Student: The target is a putative Se/S carrier protein-like domain-containing protein from Clostridiaceae.
Target sequence: MDIYYVITFQNTHGAISGESILKNNNIKVEIMPTPTVITKSCGISIKIETEFIEQVKSLVEKGELVIKNIYEKSGTGYKTYTI
Starting nanobody, numbered sequentially along the chain: QVQLQESGGGLVQAGGSLRLSCAASGRFSSIYFMGWYRQAPGKERELVATILSSGRLVYADSVRGRFTIARDNAKNTVYLQMNSLNPEDTAVYYCNAGFRLAATGEKYEYWGQGTQVTVSS

Predicted starting complex, target first:
């Protein structure tokens, strides 16, 4: 089963800044359009693989990475990932 | 302090093409991104396409392969070439850009007034 995570942001500046921070921490990122089922977020999101989720969680908890939400994609759906 | 001016909208038959333009003007030192969102009646605004400062392009899945975004740096203008239009592309198209203001150095995201695109069957 392929599980990945989608990080959403309040605005485009947040997404651009988040991409830079993640890359500086050697996290593999993929810029993607925000899935249409996810509302009230800017249209740019970041996909990350499961191996990086704990590192991303740590960056958010320390205040080094500012995001709106993280969603887990599994099978046919998205669910909010609780930090 | 900053202004975005869209143009190029209008009425077009399905299968047709339009080219949108958005020119940035005002007191800014740099542009971090330029792009397009659209909003159809009763729906939330959605991304169409964006050019990031790195040169990277992001397209919504619904327009990939049909729309092309391009930037003319000399004119601070972004273009959206829309081909193979269908009625579901009908919406108000908004230019969106991020600027560093010359006076304060602060970063802001700006939106244009919007331009109507109507695709008839």
């Amino acid at each position: 089963m392929d599980i990945y995570y989608v990080i959403t942001f309040q605005n485009t500046h947040g997404a651009i800044s988040g991409e830079s921070i993640l890359k500086n921490n050697n996290i593999k990122v993929e810029i993607m359009p925000t899935p249409t089922v996810i509302t009230k977020s800017c249209g740019i999101s970041i996909k990350i693989e499961t191996e990086f989720i704990e590192q991303v969680k740590s960056l958010v908890e320390k205040g080094e990475l500012v995001i709106k939400n993280i969603y887990e994609k599994s099978g046919t759906g998205y669910k909010t990932y609780t930090i | 302090q900053v202004q975005l001016q869209e143009s190029g909208g209008g009425l077009v038959q399905a299968g047709g093409s339009l080219r949108l333009s958005c020119a940035a003007s005002g007191r800014f030192s740099s542009i971090y991104f330029m792009g397009w969102y659209r909003q159809a009646p009763g729906k939330e605004r959605e991304l169409v396409a964006t050019i990031l400062s790195s040169g990277r392009l992001v397209y919504a899945d619904s327009v990939r392969g049909r729309f092309t975004i391009a930037r003319d740096n000399a004119k601070n203008t972004v273009y959206l070439q829309m081909n193979s239009l269908n009625p579901e592309d009908t919406a108000v198209y908004y230019c969106n850009a991020g600027f560093r203001l010359a006076a304060t150095g602060e970063k802001y995201e700006y939106w244009g007034q919007g331009t109507q695109v109507t695709v008839s069957s």
Nothing here is measured: the structures are computed, and each binding call rests on how the interface looks in those predicted structures. The first variant makes three substitutions in the nanobody's CDR2: Arg56→Leu, Val58→Trp and Tyr59→Ile. How does it fare against the starting design?

Tutor: It is predicted to be very harmful, so the starting design remains the current lead. There, the binder's Arg56 forms a salt bridge with the target's Glu19 and lies against Ile31, though it also sits near the like-charged Lys23. Val58 rests on the target's Pro33, and Tyr59 only grazes that proline. With all three changed, the model no longer settles on a trustworthy arrangement, so the new contacts can't be read. A bulky Trp in place of the compact Val may simply not fit, but the three substitutions can't be told apart.

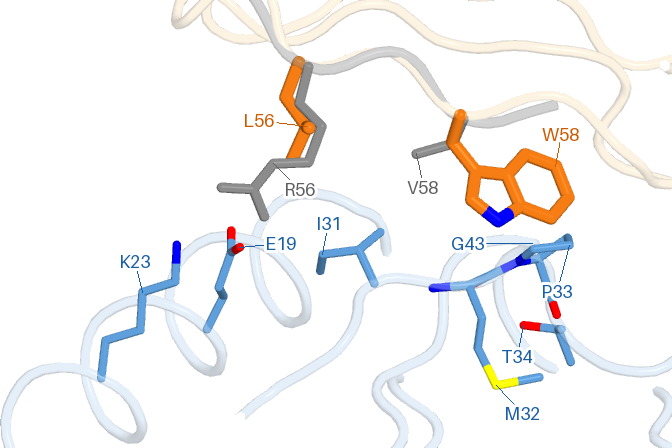
Close-up of Arg56→Leu and Val58→Trp laid onto the earlier design's pose, with the old side chains gray, the new ones orange and the target's Glu19, Lys23, Ile31, Met32, Pro33, Thr34 and Gly43 blue. Here and below, any dashes link polar atoms that lie close in one sampled model; a bond that most other predictions lack is treated as absent in the text.

Student: Next come two milder CDR2 substitutions, Arg56→Lys and Tyr59→Phe. What happens?

Tutor: This variant is predicted to be harmless, with no real gain either, and the current lead stays as it was. Lys56 still lies against the target's Ile31, but the salt bridge between Arg56 and Glu19 is gone. Phe59 grazes Pro33 just as Tyr59 did. Since the prediction hardly moves, the salt bridge probably contributes little here, unless the change at 59 hides a small loss.

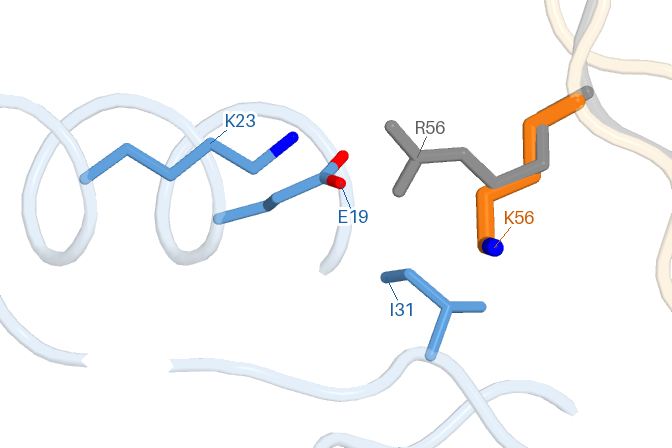
Close-up of Arg56→Lys, with the target's Glu19, Lys23 and Ile31.

Student: What about Tyr32→Arg in CDR1, combined with Tyr108→Phe and Glu109→Arg in CDR3?

Tutor: Predicted affinity decreases sharply, and the current lead is kept. In that lead, the binder's Tyr32 lies against the target's His13, and Tyr108 brushes the same residue. Glu109 does more: it touches Asn11, Thr12 and His13, and its side chain hydrogen-bonds to the backbone of the latter two. The variant gives no dependable pose, so its own contacts are unknown. Turning a negative charge positive at 109 is a likely source of trouble, but two other substitutions came with it.

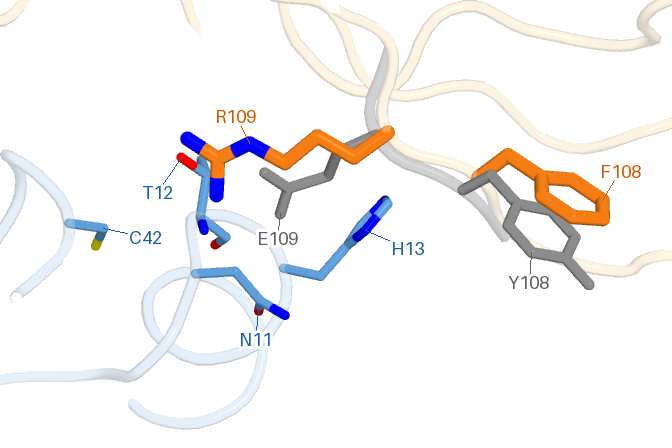
Close-up of Glu109→Arg and Tyr108→Phe laid onto the earlier design's pose, with the target's Asn11, Thr12, His13 and Cys42.

Student: Now one substitution in CDR2 and one in CDR3: Leu52→Ser and Lys107→Asp.

Tutor: The pair is expected to hurt binding badly, so neither is carried forward. In the current lead, Leu52 packs against the target's Ile16, a greasy contact, while Lys107 lies on His13. Once both are replaced, the predicted complex loses its definition. Serine is smaller and more polar than leucine, so it would probably cover Ile16 poorly. How much of the damage comes from Asp107 instead is left open.

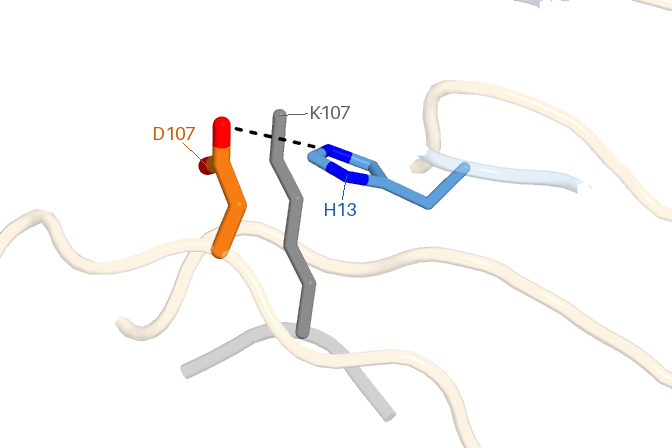
Close-up of Lys107→Asp, with the target's His13.

Student: Suppose Tyr32 in CDR1 becomes Met and Glu109 in CDR3 becomes Val. Is that any different?

Tutor: This one is also expected to be a much weaker binder, and the current lead is unchanged. The substitutions replace Tyr32, which lies on the target's His13, and Glu109, which hydrogen-bonds to the backbone of Thr12 and His13. Again no reliable pose emerges. A valine side chain can't form hydrogen bonds, so those made by Glu109 must be lost, which may be part of the reason. Met32 could share the blame.

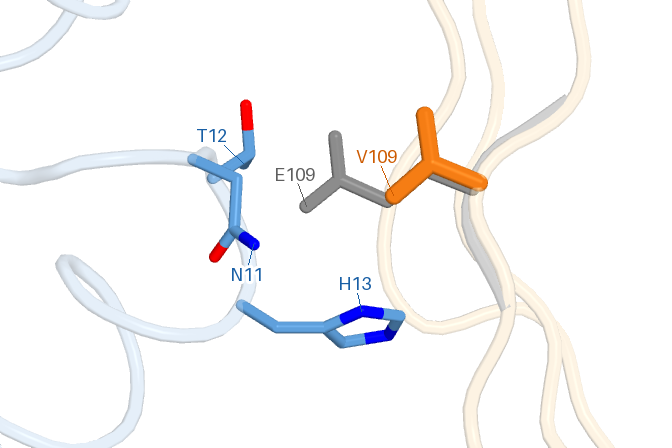
Close-up of Glu109→Val laid onto the earlier design's pose, with the target's Asn11, Thr12 and His13.

Student: Consider a single substitution in CDR2, Arg56→Thr.

Tutor: It is predicted to be helpful, and Thr56 is carried into a new current lead. The arginine's salt bridge with the target's Glu19 disappears, yet the shorter threonine still lies against Ile31. The earlier lysine variant already hinted that the salt bridge is dispensable. Unlike lysine, threonine is uncharged, so the gain may come from no longer placing a positive charge near the target's Lys23.

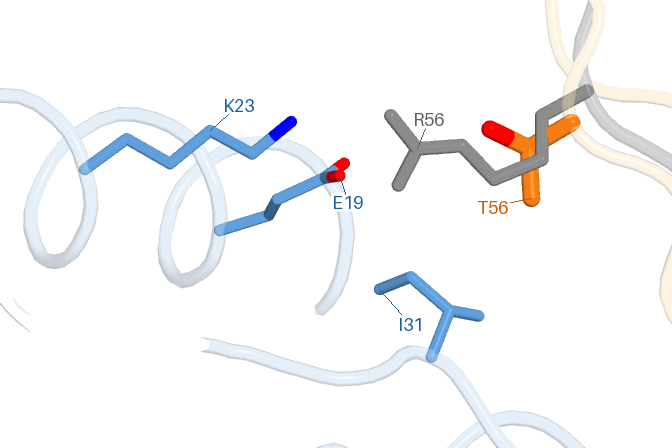
Close-up of Arg56→Thr, with the target's Glu19, Lys23 and Ile31.

Student: With Thr56 in place, what does Lys107→Asn in CDR3 do by itself?

Tutor: On its own it is predicted to be neutral, so the current lead keeps Lys107. Asn107 stays against the target's His13 and adds a hydrogen bond to it. At the same time, the binder's Phe33 and Glu109 both lose their contact with His13. The new bond and the lost packing may roughly cancel out.

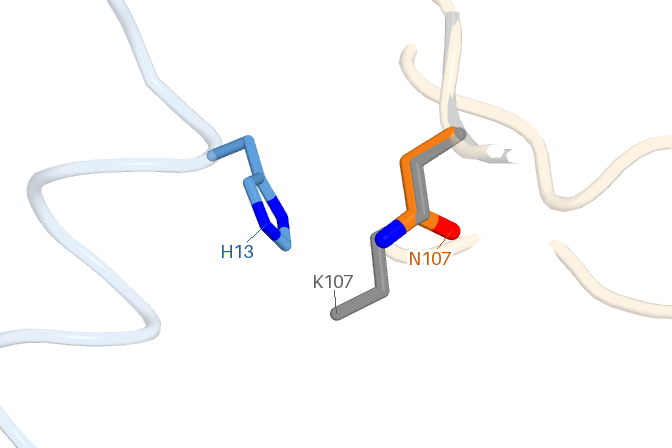
Close-up of Lys107→Asn, with the target's His13.

Student: The next variant pairs Tyr59→Trp in CDR2 with Phe99→Ile in CDR3.

Tutor: Predicted affinity decreases, and the current lead stands. Neither position does much directly: Trp59 grazes the target's Pro33 as Tyr59 did, and Phe99's faint touch on His13 vanishes with isoleucine. The larger differences are elsewhere. Tyr32 gains a hydrogen bond to His13 and a contact with Ile16, while Phe33 comes away from His13 and Thr56 from Ile31. Those two losses may outweigh the gains, though the contacts don't show which substitution sets them off.

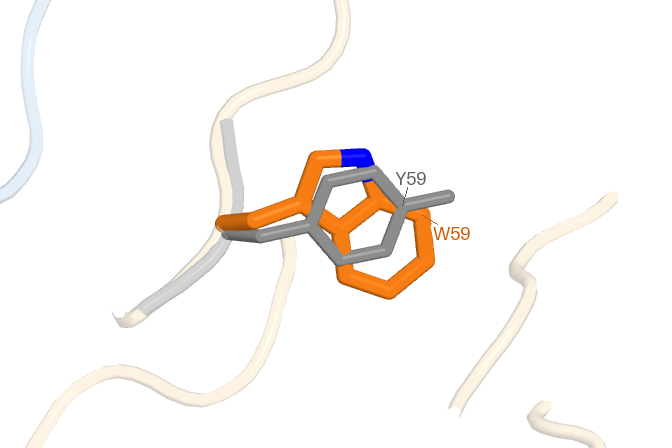
Close-up of Tyr59→Trp, with no target residue close enough to be drawn.

Student: Here is a triple: Tyr32→Asn in CDR1, Leu57→Arg in CDR2 and Lys107→Asn in CDR3.

Tutor: This variant is expected to be a stronger binder, and all three substitutions join Thr56 in the current lead. Asn32 hydrogen-bonds to the target's His13 and still lies against it, where Tyr32 only packed. Asn107 also rests on His13. Residue 57 has no steady contact with the target before or after. There is a cost, because Glu109 gives up its contacts with Asn11 and Thr12, including the hydrogen bond to Thr12's backbone. As Asn107 alone was neutral, the improvement probably needs Asn32, Arg57 or the combination, and the new bond from Asn32 is a plausible contributor.

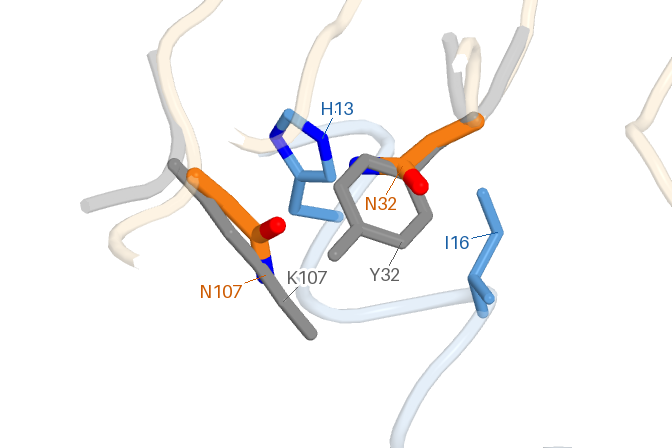
Close-up of Tyr32→Asn and Lys107→Asn, with the target's His13 and Ile16.

Student: Then come Ser53→Gly in CDR2 and Tyr108→Ala in CDR3.

Tutor: The pair is predicted to be helpful, so Gly53 and Ala108 are both carried forward. The contacts don't explain why. Residue 53 has no steady contact with the target either way, and Ala108 only brushes His13, much as the far larger Tyr108 did. What can be said is that the tyrosine ring at 108 appears dispensable in this setting. The gain itself can't be assigned to either substitution.

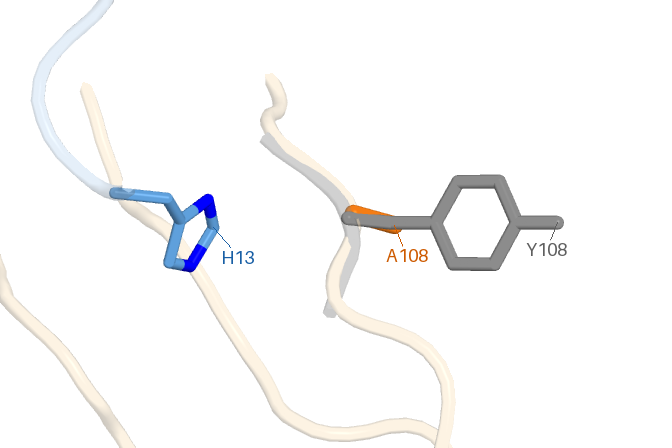
Close-up of Tyr108→Ala, with the target's His13.

Student: Back in CDR1, what does Phe33→Thr do to this new lead?

Tutor: Predicted affinity falls steeply, and Phe33 stays. In the current lead, its ring covers the target's Thr12, His13 and Ile16. Thr33 still reaches Thr12 and Ile16 but not His13. The neighbouring Asn32 also loses both its hydrogen bond to His13 and its packing there, and Val58 comes off Ile44. Two contacts appear, Leu52 with Ile31 and a hydrogen bond from Glu109 to Thr12, but they don't rescue the prediction. A small side chain probably can't fill the space of an aromatic ring at this spot.

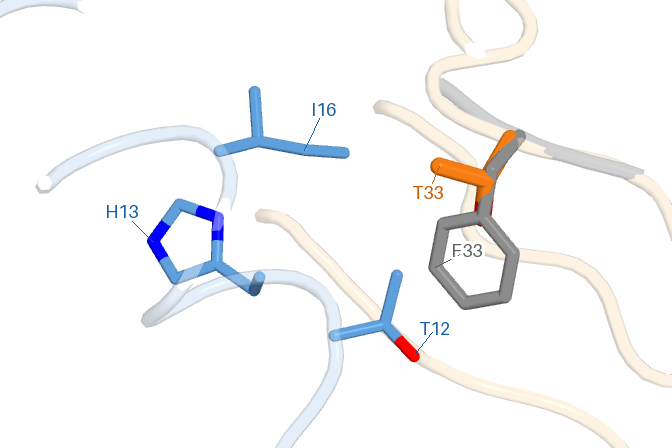
Close-up of Phe33→Thr, with the target's Thr12, His13 and Ile16.

Student: Try Asn32→Asp in CDR1 together with Leu52→Tyr in CDR2.

Tutor: It is expected to be a much weaker binder, so Asn32 and Leu52 remain in the current lead. Asn32 hydrogen-bonds to the target's His13 and lies against it, and Leu52 packs on Ile16. With both replaced, the model can't place the binder with any confidence. Asp32 adds a negative charge at nearly the same size, while Tyr52 is bulkier and more polar than leucine. Either could be the problem, and this variant doesn't separate them.

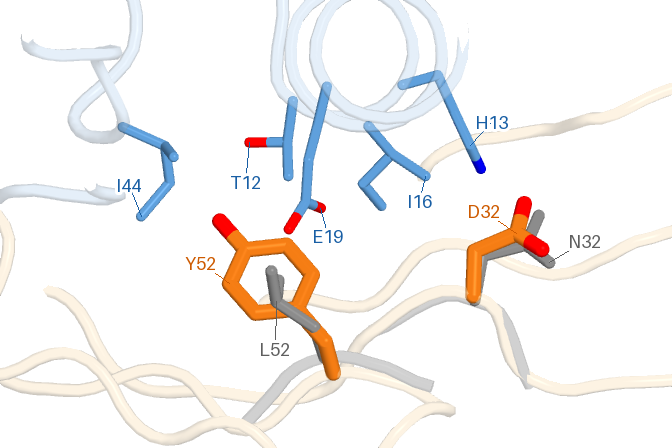
Close-up of Leu52→Tyr and Asn32→Asp laid onto the earlier design's pose, with the target's Thr12, His13, Ile16, Glu19 and Ile44.

Student: What if Asn32 simply goes back to the starting residue, Asn32→Tyr, with everything else in the lead kept?

Tutor: That reversal alone is predicted to be very harmful, and Asn32 is retained. Tyr32 still packs against the target's His13, but the hydrogen bond made by Asn32 is gone. Losing that bond is the clearest difference in the contacts and a likely reason for the drop. Because this is a single substitution, it shows that the current lead depends on asparagine here, even though the starting design carried tyrosine.

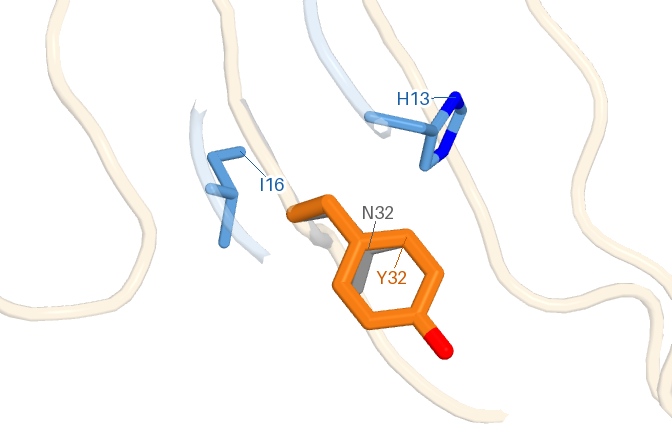
Close-up of Asn32→Tyr, with the target's His13 and Ile16.

Student: Position 33 again, this time as Phe33→Asp.

Tutor: This substitution is expected to hurt severely, so the phenylalanine is kept once more. Asp33 touches only the target's Thr12, giving up His13 and Ile16. The effects spread to other binder residues: Asn32 lets go of His13, and Leu52 comes away from Ile16. Asn107 does gain a hydrogen bond to His13, but the prediction is still far poorer. A small, charged side chain is probably a bad match for a spot that includes the greasy Ile16.

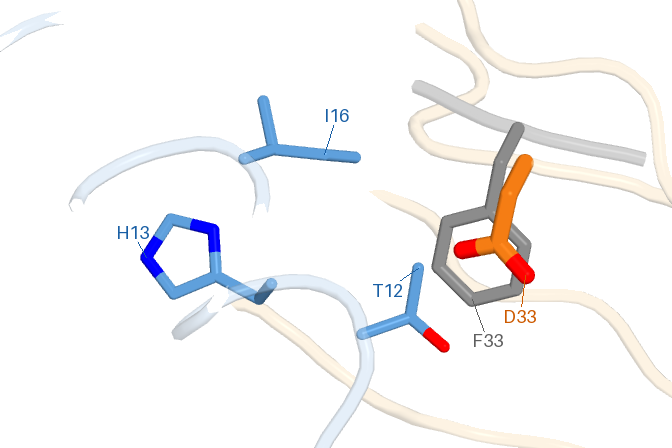
Close-up of Phe33→Asp, with the target's Thr12, His13 and Ile16.

Student: In CDR3, how about Asn107→Leu?

Tutor: It is predicted to be strongly harmful, and Asn107 stays in the current lead. Asn107 lies on the target's His13, whereas Leu107 packs on Ile31 and Ile44 in a pose that is different altogether. The greasy leucine may favour those two isoleucines over His13 and so help draw the binder out of its earlier placement. More hydrophobic contact at one residue is no gain if the rest of the interface is disturbed.

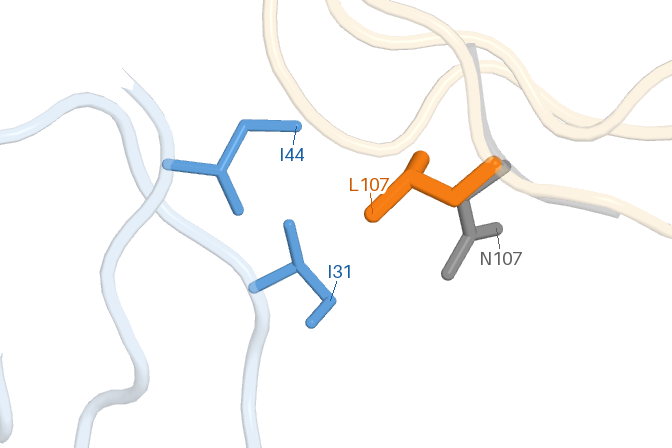
Close-up of Asn107→Leu, with the old binder laid onto the new pose and the target's Ile31 and Ile44.

Student: Next, Asn32→Leu in CDR1 with Ala108→Thr in CDR3.

Tutor: The pair is expected to be a weaker binder, though the drop is less severe than for several other variants, and the current lead holds. Leu32 still packs on the target's His13 but can't replace the hydrogen bond that Asn32 made. Thr108 does form one to His13, through its backbone rather than its side chain. That evidently isn't enough to make up the difference, and the lost bond at 32 is the likelier weakness.

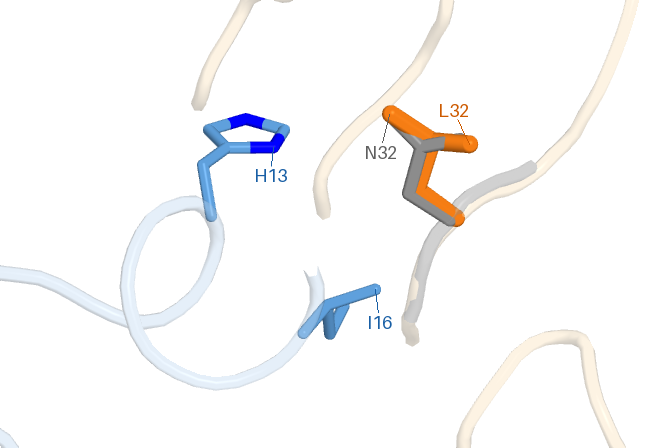
Close-up of Asn32→Leu, with the target's His13 and Ile16.

Student: And Asn32→Leu with Asn107→Ser in CDR3?

Tutor: Predicted affinity decreases greatly, and neither substitution is accepted. Leu32 now only skims the target's His13, with no hydrogen bond. Ser107 still lies on His13, and Leu52 picks up a contact with Ile31. Weakening the hold of residue 32 on His13 probably matters most, but Ser107 may add to the harm, since Leu32 fared less badly in its pairing with Thr108.

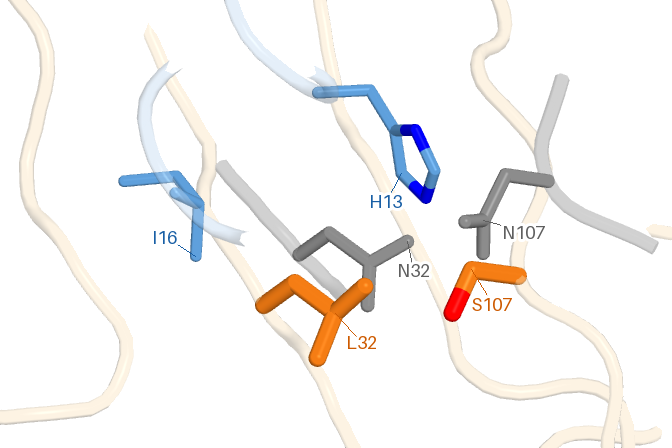
Close-up of Asn32→Leu and Asn107→Ser, with the target's His13 and Ile16.

Student: So which design ends up as the best, and how does it differ from the start?

Tutor: It is the lead formed when Gly53 and Ala108 were added. It carries Tyr32→Asn, Ser53→Gly, Arg56→Thr, Leu57→Arg, Lys107→Asn and Tyr108→Ala, and is predicted to bind far better than the starting nanobody, with a confidently modelled interface.
Final design: QVQLQESGGGLVQAGGSLRLSCAASGRFSSINFMGWYRQAPGKERELVATILGSGTRVYADSVRGRFTIARDNAKNTVYLQMNSLNPEDTAVYYCNAGFRLAATGENAEYWGQGTQVTVSS

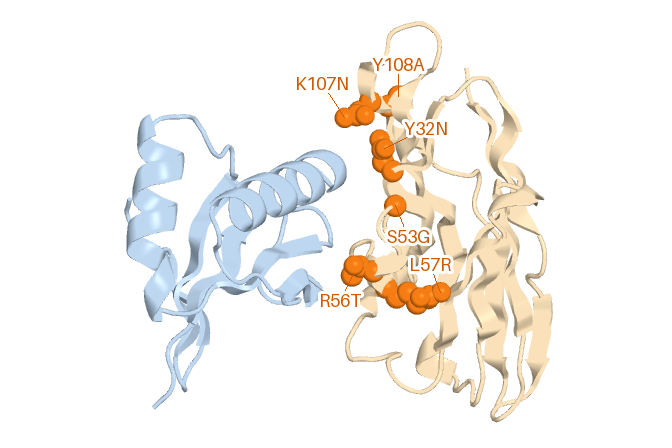
The whole final complex, with the target pale blue, the binder pale orange and the side chains that differ from the start shown as orange spheres.

Student: What, then, does this target want from a binder?

Tutor: The predictions favor a close fit around the target's His13, with greasy contacts beside it. Position 33 wants a large aromatic side chain: phenylalanine covers Thr12, His13 and Ile16, and threonine and aspartate each fail there alone. Position 32 wants asparagine, which is small, polar and uncharged and hydrogen-bonds to His13. Going back to tyrosine is very harmful in the final setting, and leucine does poorly in both of its pairings.

At 107, asparagine suits the spot beside His13, though it is neutral by itself in an earlier lead. Leucine there should be avoided, as it comes with a changed pose. At 56, a small uncharged threonine beats arginine, so a salt bridge to Glu19 isn't worth pursuing for its own sake.

Other lessons are less certain. Leu52 on Ile16 and Val58 on Met32, Pro33 and Ile44 look like useful hydrophobic contacts, but their replacements were only tried alongside other substitutions. The same is true of Glu109, whose replacements accompany sharp drops in the starting design but which is no longer a main contact in the final one. Ala108 is acceptable, with no proof that it drives the gain.

The framework also contributes: Tyr37 hydrogen-bonds to the backbone of Gly43, Leu47 packs on Pro33 and Gly43, and Glu44 lies on Thr39. In CDR2, Thr50 rests on Ile44. None of these four was varied, so keeping them is the cautious choice.